A nanobody against a cystatin domain-containing protein

A proline, the only residue whose side chain closes back onto its own backbone, sat in a loop at this binding site. Nearby lay an aspartate, hydrophobic side chains and a helix lined with glutamates. The target was a cystatin domain-containing protein from Aureitalea marina, and the binder was a nanobody, numbered here sequentially along its chain. All structures and binding changes were computed, not measured, and each outcome reflected how a prediction model rated that candidate's interface.

Target sequence: MHCKNPKQDQNSSQQEETEQPRDIVGGWKSVEVNEQIESLAEYALTEKEFDQPIKSISSAKQQVVSGMNYGFDLELMNGDVYQVVIYVDLQGNKQVTKWEKLLGLEGK

Starting nanobody: DVQLVESGGGLVQPGGSLRLSCAASESIIGKFQMAWYRQGPGEQRELVAVINTRGFADYADSVKGRFTISRDNAKNMVYLLMSNLRPEDTAVYYCNRGWNGPWGQGTQVTVSS

The predicted pose of the binder on its target:
Amino acid sequence: MHCKNPKQDQNSSQQEETEQPRDIVGGWKSVEVNEQIESLAEYALTEKEFDQPIKSISSAKQQVVSGMNYGFDLELMNGDVYQVVIYVDLQGNKQVTKWEKLLGLEGK
Amino acid sequence: DVQLVESGGGLVQPGGSLRLSCAASESIIGKFQMAWYRQGPGEQRELVAVINTRGFADYADSVKGRFTISRDNAKNMVYLLMSNLRPEDTAVYYCNRGWNGPWGQGTQVTVSS
Repeated sequence: MHCKNPKQDQNSSQQEETEQPRDIVGGWKSVEVNEQIESLAEYALTEKEFDQPIKSISSAKQQVVSGMNYGFDLELMNGDVYQVVIYVDLQGNKQVTKWEKLLGLEGK
Repeated sequence: DVQLVESGGGLVQPGGSLRLSCAASESIIGKFQMAWYRQGPGEQRELVAVINTRGFADYADSVKGRFTISRDNAKNMVYLLMSNLRPEDTAVYYCNRGWNGPWGQGTQVTVSS
């Protein structure tokens, strides 16, 4: 065998972000957490009436549609993690379209 | 970046109090949560306190009950009121808009008799 480090053999998974419906525009692309992502995260918490400050934001991504979808994971200061998607239409109106708590699968 | 400037540090005796100030540009203060971090000698930077855009705050366990973070959006200021200071609070304190850089030079707090 001359297989390198297993990390070197994992390249194939980095090319696939998400599978898309047949006739929608574009796929998801990873983006850096920037001021817009930070602002959208605050918007989502406000819309959901959550008082907990954000501990971290990760896995930021965007998807071109008629407007833009932004996705990210929010870790709150209490340790809860939410998967969030916000749709921003062409006029700049925002709607939280996914707000899903990551439960950690306590029951296995 | 010069968007965040910390001040108010100094030498204080155990049990004493200090109020740190953070001058933030208006492009930041009302749009983002704000936080104080600290880094002690030989230690990694750690979160001390955070306050979100609606005024709700949380704290590291080591300072809860002794420190209070606040913001004054009209003055573009964030504050950290530190009470009942202990030698282990000795650190450089940094203001930031949450969890990431860029970092300023910070303000030194030294708690020593």

The first candidate combined Asn52Tyr and Arg54Val in the binder's CDR2 loop. Asn52 had hydrogen-bonded to the backbone of target Asp51 and rested on Pro53. Arg54 had formed a salt bridge with Asp51, bonded to the Phe50 backbone and touched Thr46. Predicted affinity fell sharply relative to the starting design, which was retained. No reliable pose emerged. Lost polar bonds and tyrosine's bulk were both plausible causes, but the mutations could not be separated.

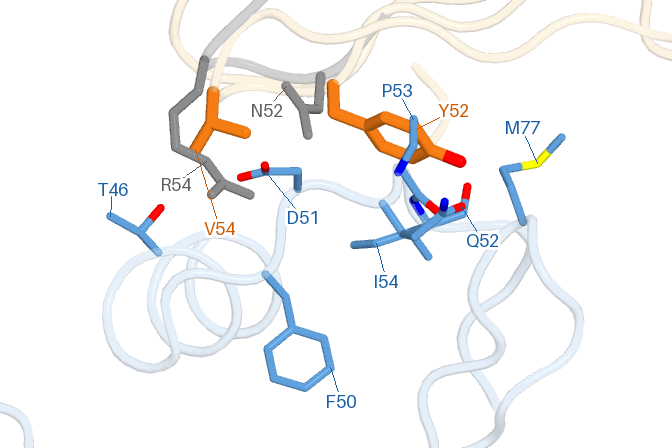
Asn52Tyr and Arg54Val laid onto the earlier pose near Thr46, Asp51 and Pro53, with old side chains gray, new ones orange and target residues blue. Dashes in these pictures mark polar contacts in a single prediction; the text follows the consensus of the predictions, so the two can differ.

Next came Phe32Met in CDR1, where the phenylalanine had lain against the target's helical Glu35 and Glu38. The predicted binding outlook was neutral, and the starting design stayed. Methionine made no lasting contact with the target, suggesting that the ring's contacts had contributed little.

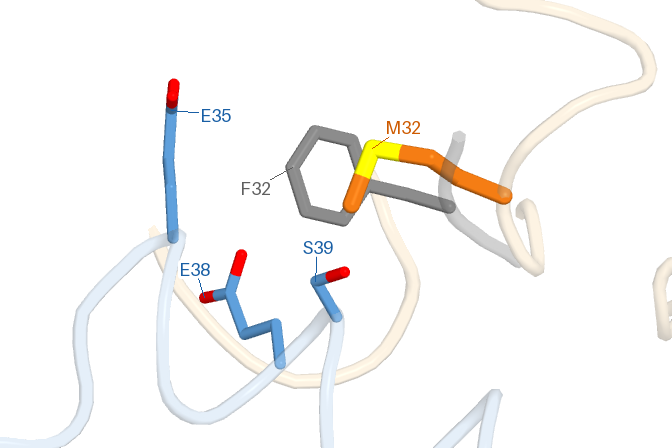
Phe32Met beside target Glu35, Glu38 and Ser39.

Phe56Leu replaced a CDR2 ring that had covered target Asp51. The computed call was a loss of binding, so phenylalanine remained. Leucine reached both Asp51 and Pro53, and binder Gln33 also met Pro53. The added contacts did not explain the decline, though a flat ring may have suited this surface better than a branched chain.

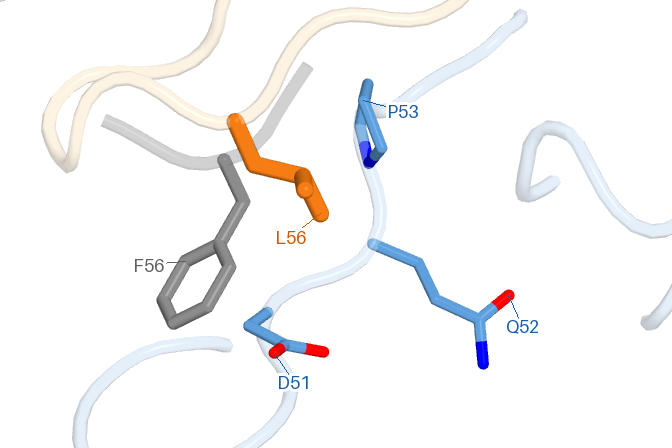
Phe56Leu beside target Asp51, Gln52 and Pro53.

Thr53Asn altered a CDR2 residue that had touched target Glu42 and hydrogen-bonded to it. With this mutation, the binder's hold was expected to stay about the same, and threonine was kept. Asparagine still lay against Glu42 but lacked the bond, which therefore seemed dispensable.

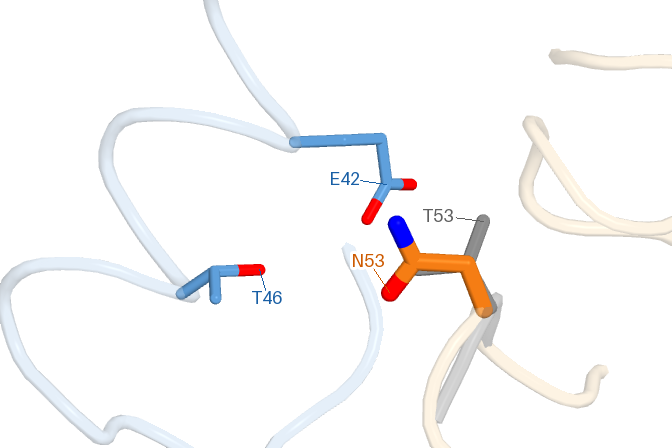
Thr53Asn beside target Glu42 and Thr46.

In CDR3, Trp99Ser exchanged a large ring for a small polar group. The tryptophan had leaned on target Glu38, Ile54 and Ile57. Applied to the starting design, the mutation favored predicted binding, and this candidate became the best design so far. Serine had no persistent target contact, while binder Phe32 picked up Ser39. Perhaps tryptophan had fitted awkwardly, although the contacts alone could not show this.

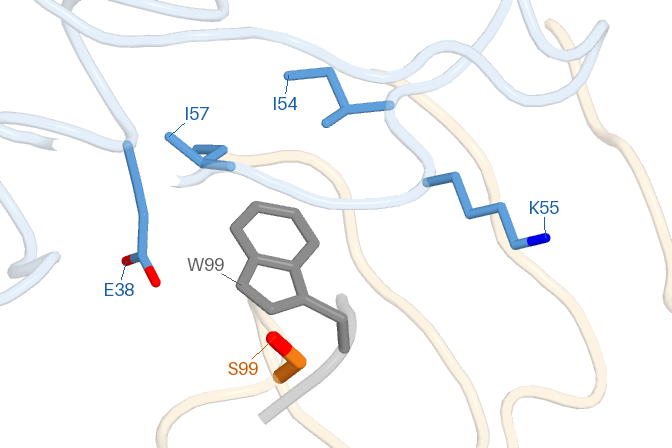
Trp99Ser near target Glu38, Ile54 and Ile57.

Asn52Leu put a nonpolar side chain of similar size where the binder's amide had bonded to the target's Asp51 backbone and touched Pro53. Predicted affinity dropped far below that of the best design so far, and the mutation was discarded. Leucine contacted Asp51, Gln52 and Pro53, but its side chain could not hydrogen-bond. Binder Val50, Thr53 and Asp58 also lost contacts, suggesting that the amide had helped seat CDR2.

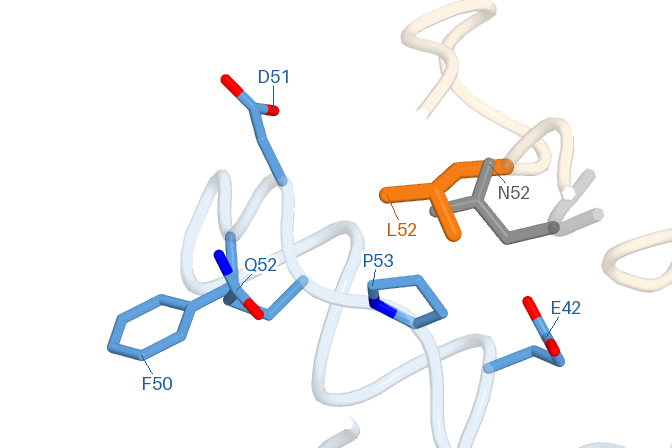
Asn52Leu beside target Asp51, Gln52 and Pro53.

Gly98Met added a side chain at a CDR3 position that had only grazed target Glu38. The modelled binding outlook was positive, and the mutation joined Ser99 in the best design so far. Methionine settled against Glu38, Ile54 and Ile57, the patch formerly touched by Trp99. Binder Gln33 also gained Pro53, and Arg54 bonded to Thr46. A flexible, nonpolar chain probably fitted against the isoleucines more comfortably than the rigid ring next door had.

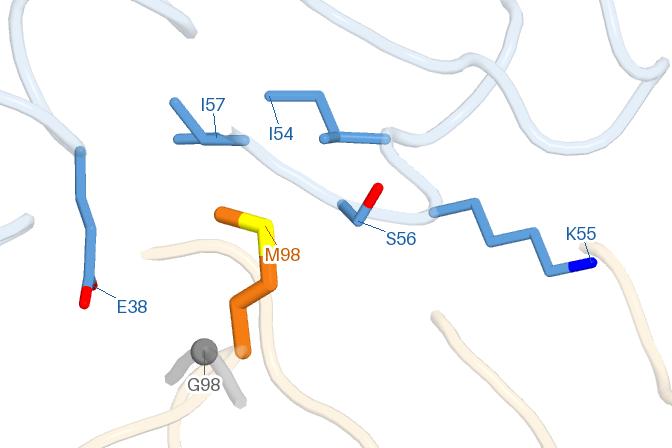
Gly98Met beside target Glu38, Ile54 and Ile57.

Gln33Tyr changed a CDR1 residue that had rested on target Pro53 and Ile54 and hydrogen-bonded to the Ile54 backbone. The computed verdict was a large loss of binding, and glutamine stayed. The model found no dependable pose. Tyrosine was probably too bulky and rigid to reproduce the slender amide's bond to the target loop.

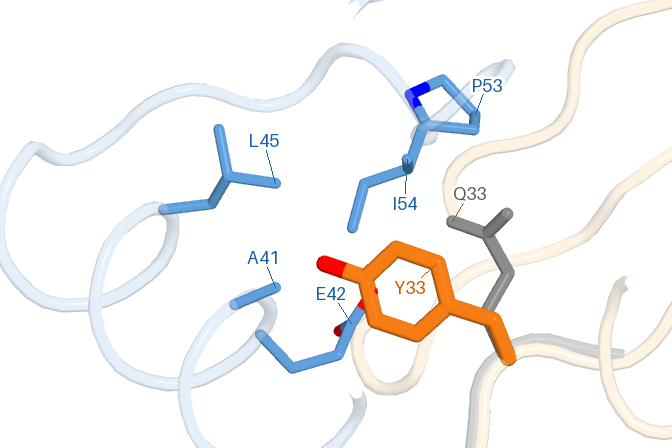
Gln33Tyr laid onto the earlier pose near target Glu42, Leu45, Pro53 and Ile54.

The next candidate paired Phe56Glu with Tyr59Phe in CDR2. Phe56 had lain on target Asp51, while Tyr59 had only brushed Met77. With both present, the binder's hold was predicted to loosen, and neither was kept. Phe59 remained marginal, but Glu56 brought a negative charge close to Asp51. Binder Asn52 lost its backbone bond and Pro53 contact, and Arg54 lost its salt bridge. Repulsion was the likelier cause, though the pairing left that unproven.

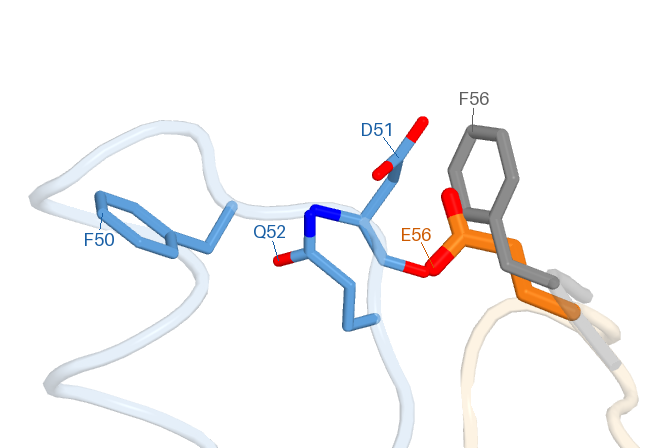
Phe56Glu beside target Phe50, Asp51 and Gln52.

Asn52Leu was then combined with Asn100Arg in CDR3. Binder Asn52 had engaged the target's Asp51 backbone and Pro53, and Asn100 had bonded to the backbone of target Val33. Applied to the best design so far, the pair strongly disfavored predicted binding and was set aside. Arg100 kept the Val33 bond and added a salt bridge to Glu38. Leu52 again lacked the Asp51 bond, and binder Thr53 lost contacts with Glu42. Leucine's earlier result suggested that it could account for the decline, leaving arginine's own effect unknown.

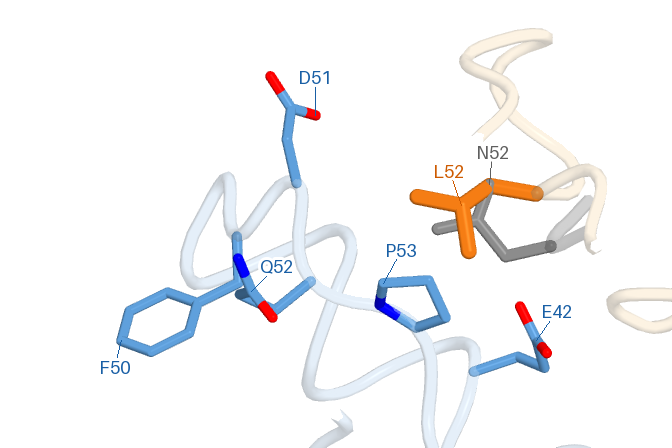
Asn52Leu near target Glu42, Asp51 and Pro53.

Another candidate carried Asp58Leu in CDR2 and Arg97Tyr in CDR3. Asp58 had touched target Pro53 and Met77, and Arg97 had formed salt bridges with Glu35 and Glu38. Predicted affinity fell steeply, so the best design so far was unchanged. Leu58 kept the aspartate's partners. Tyr97 hydrogen-bonded to Glu35 but could not form salt bridges, and binder Met98 slipped off Ile54. Losing a positive charge beside the acidic helix plausibly hurt, although Leu58 may have contributed.

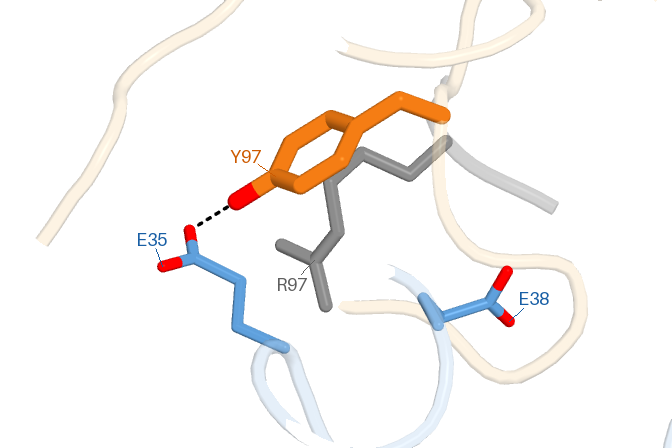
Arg97Tyr beside target Glu35 and Glu38.

Asn52Leu was also tried alone in the design containing Met98, where the asparagine still met the target's Asp51 backbone and Pro53. The predicted binding outlook was strongly negative, and asparagine was retained. Leucine touched Asp51, Gln52 and Pro53, while binder Thr53 lost its hydrogen bonds to Glu42. New bonds from binder Gln33 and Ser99 evidently did not compensate. Leucine thus sufficed for a large predicted loss without Arg100.

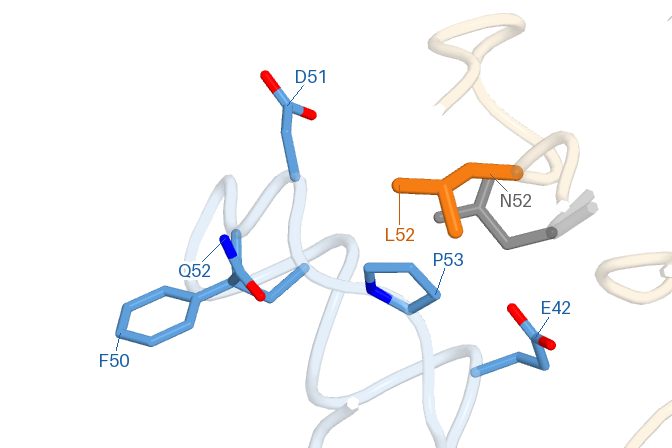
Asn52Leu in the Met98 design, near target Glu42, Asp51, Gln52 and Pro53.

Phe32Trp in CDR1 came together with Val50Pro in CDR2. Phe32 had contacted target Glu35 and Glu38, and Val50 had lain against Pro53 and Met77. The computed call was a gain in binding, and both mutations entered the best design so far. Trp32 rested on Glu35, Pro50 kept valine's partners, and the backbone of binder Ser99 now bonded to Glu38. Proline may have stiffened CDR2, or tryptophan may have adjusted the fit along the helix, but neither could be credited individually.

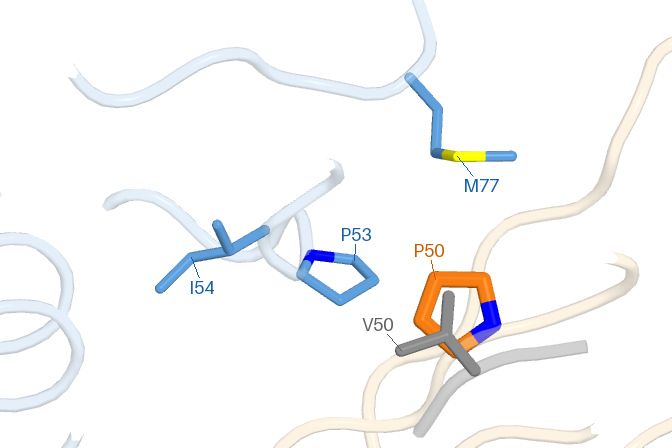
Val50Pro beside target Pro53, Ile54 and Met77.

Pro50Val and Met98Gly restored two of the binder's original residues. Pro50 had touched target Pro53 and Met77, and Met98 had covered Glu38, Ile54 and Ile57. With these reversions, the binder's hold was expected to loosen greatly, and they were not adopted. Valine kept proline's partners, but glycine made no sustained contact. The pose shifted, and the binder's framework Leu47 left target Lys55. Uncovering the isoleucines was a likely factor, consistent with the earlier result for Gly98Met, though valine's share was unresolved.

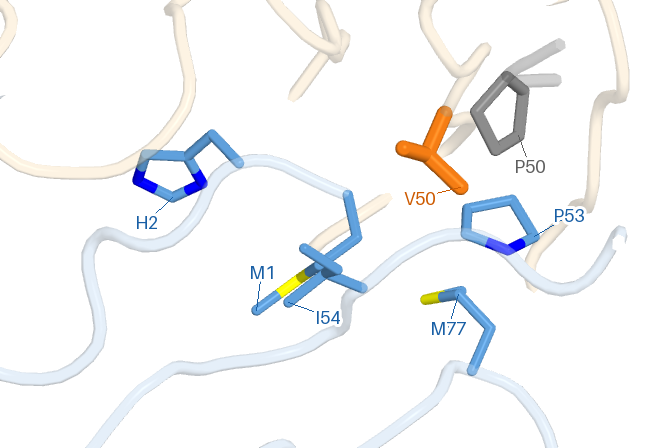
Pro50Val near target Pro53, Ile54 and Met77.

Phe56Ile was paired with Arg97Tyr. In the current design, binder Phe56 lay on target Asp51, and Arg97 formed a salt bridge with Glu35. Together the mutations disfavored predicted binding and were dropped. Ile56 still touched Asp51, and Tyr97 hydrogen-bonded to Glu35. Binder Arg54 gained a salt bridge to Glu42, but Met98 lost both Ile54 and Ile57. The missing ring, the missing charge or the disturbed methionine could each have mattered.

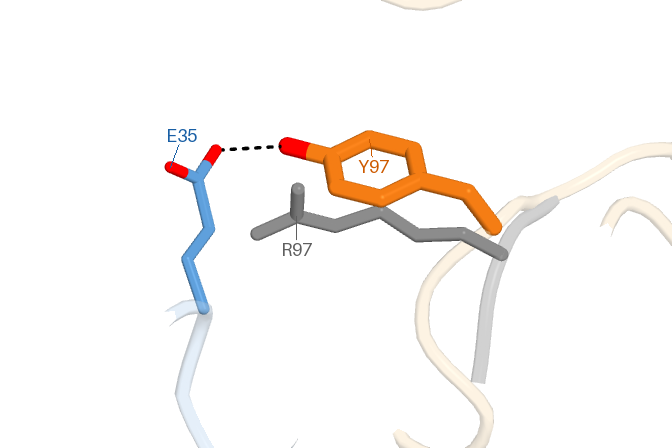
Arg97Tyr beside target Glu35, with the old binder laid onto the new pose.

Phe56Val and Arg97Asp changed the same binder residues, the ring on target Asp51 and the arginine paired with Glu35. Predicted affinity fell a long way, and the best design so far stood. Valine maintained contact with Asp51, but Asp97 placed a negative charge near Glu38, and binder Arg54 no longer rested on Thr46. Turning attraction into repulsion probably deepened the loss, although the smaller residue at position 56 might also have done so.

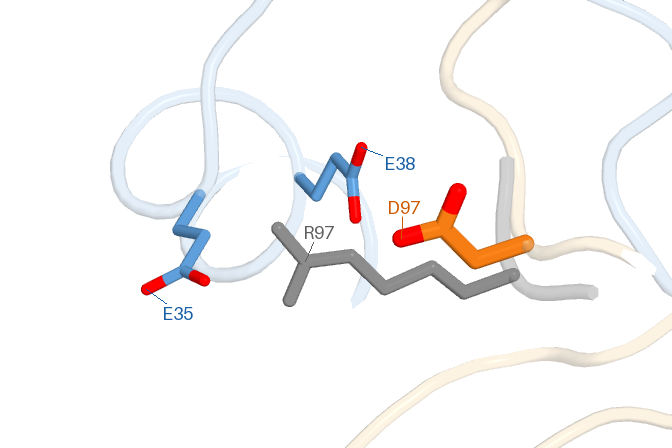
Arg97Asp beside target Glu35 and Glu38.

The best design overall carried Phe32Trp, Val50Pro, Gly98Met and Trp99Ser. It was predicted to bind far better than the starting nanobody, with a confidently modelled interface.

Final nanobody: DVQLVESGGGLVQPGGSLRLSCAASESIIGKWQMAWYRQGPGEQRELVAPINTRGFADYADSVKGRFTISRDNAKNMVYLLMSNLRPEDTAVYYCNRMSNGPWGQGTQVTVSS

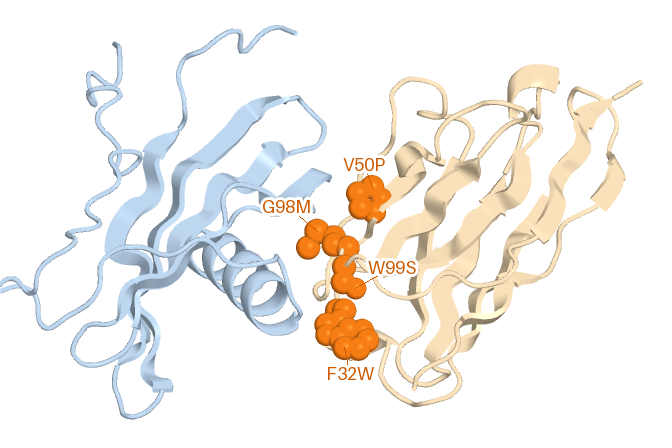
The final complex, with the target pale blue, the binder pale orange and side chains that differ from the start shown as orange spheres.

Taken together, the predictions favored slender amides at binder positions 33 and 52, bonded to the target's backbone at Ile54 and Asp51. They favored a flexible hydrophobic side chain at 98, against target Ile54 and Ile57, beside a small residue at 99, and they preferred an aromatic ring at 56. Arginines at 54 and 97 appeared to suit target Asp51 and Glu35, though neither was changed alone. Trp32 and Pro50 were supported as a pair, and positions 32 and 53 tolerated some variation. The things to avoid, according to these predictions, were bulky or nonpolar replacements for the amides, tryptophan at 99 and, more tentatively, negative charges at 56 or 97, facing the target's acidic residues.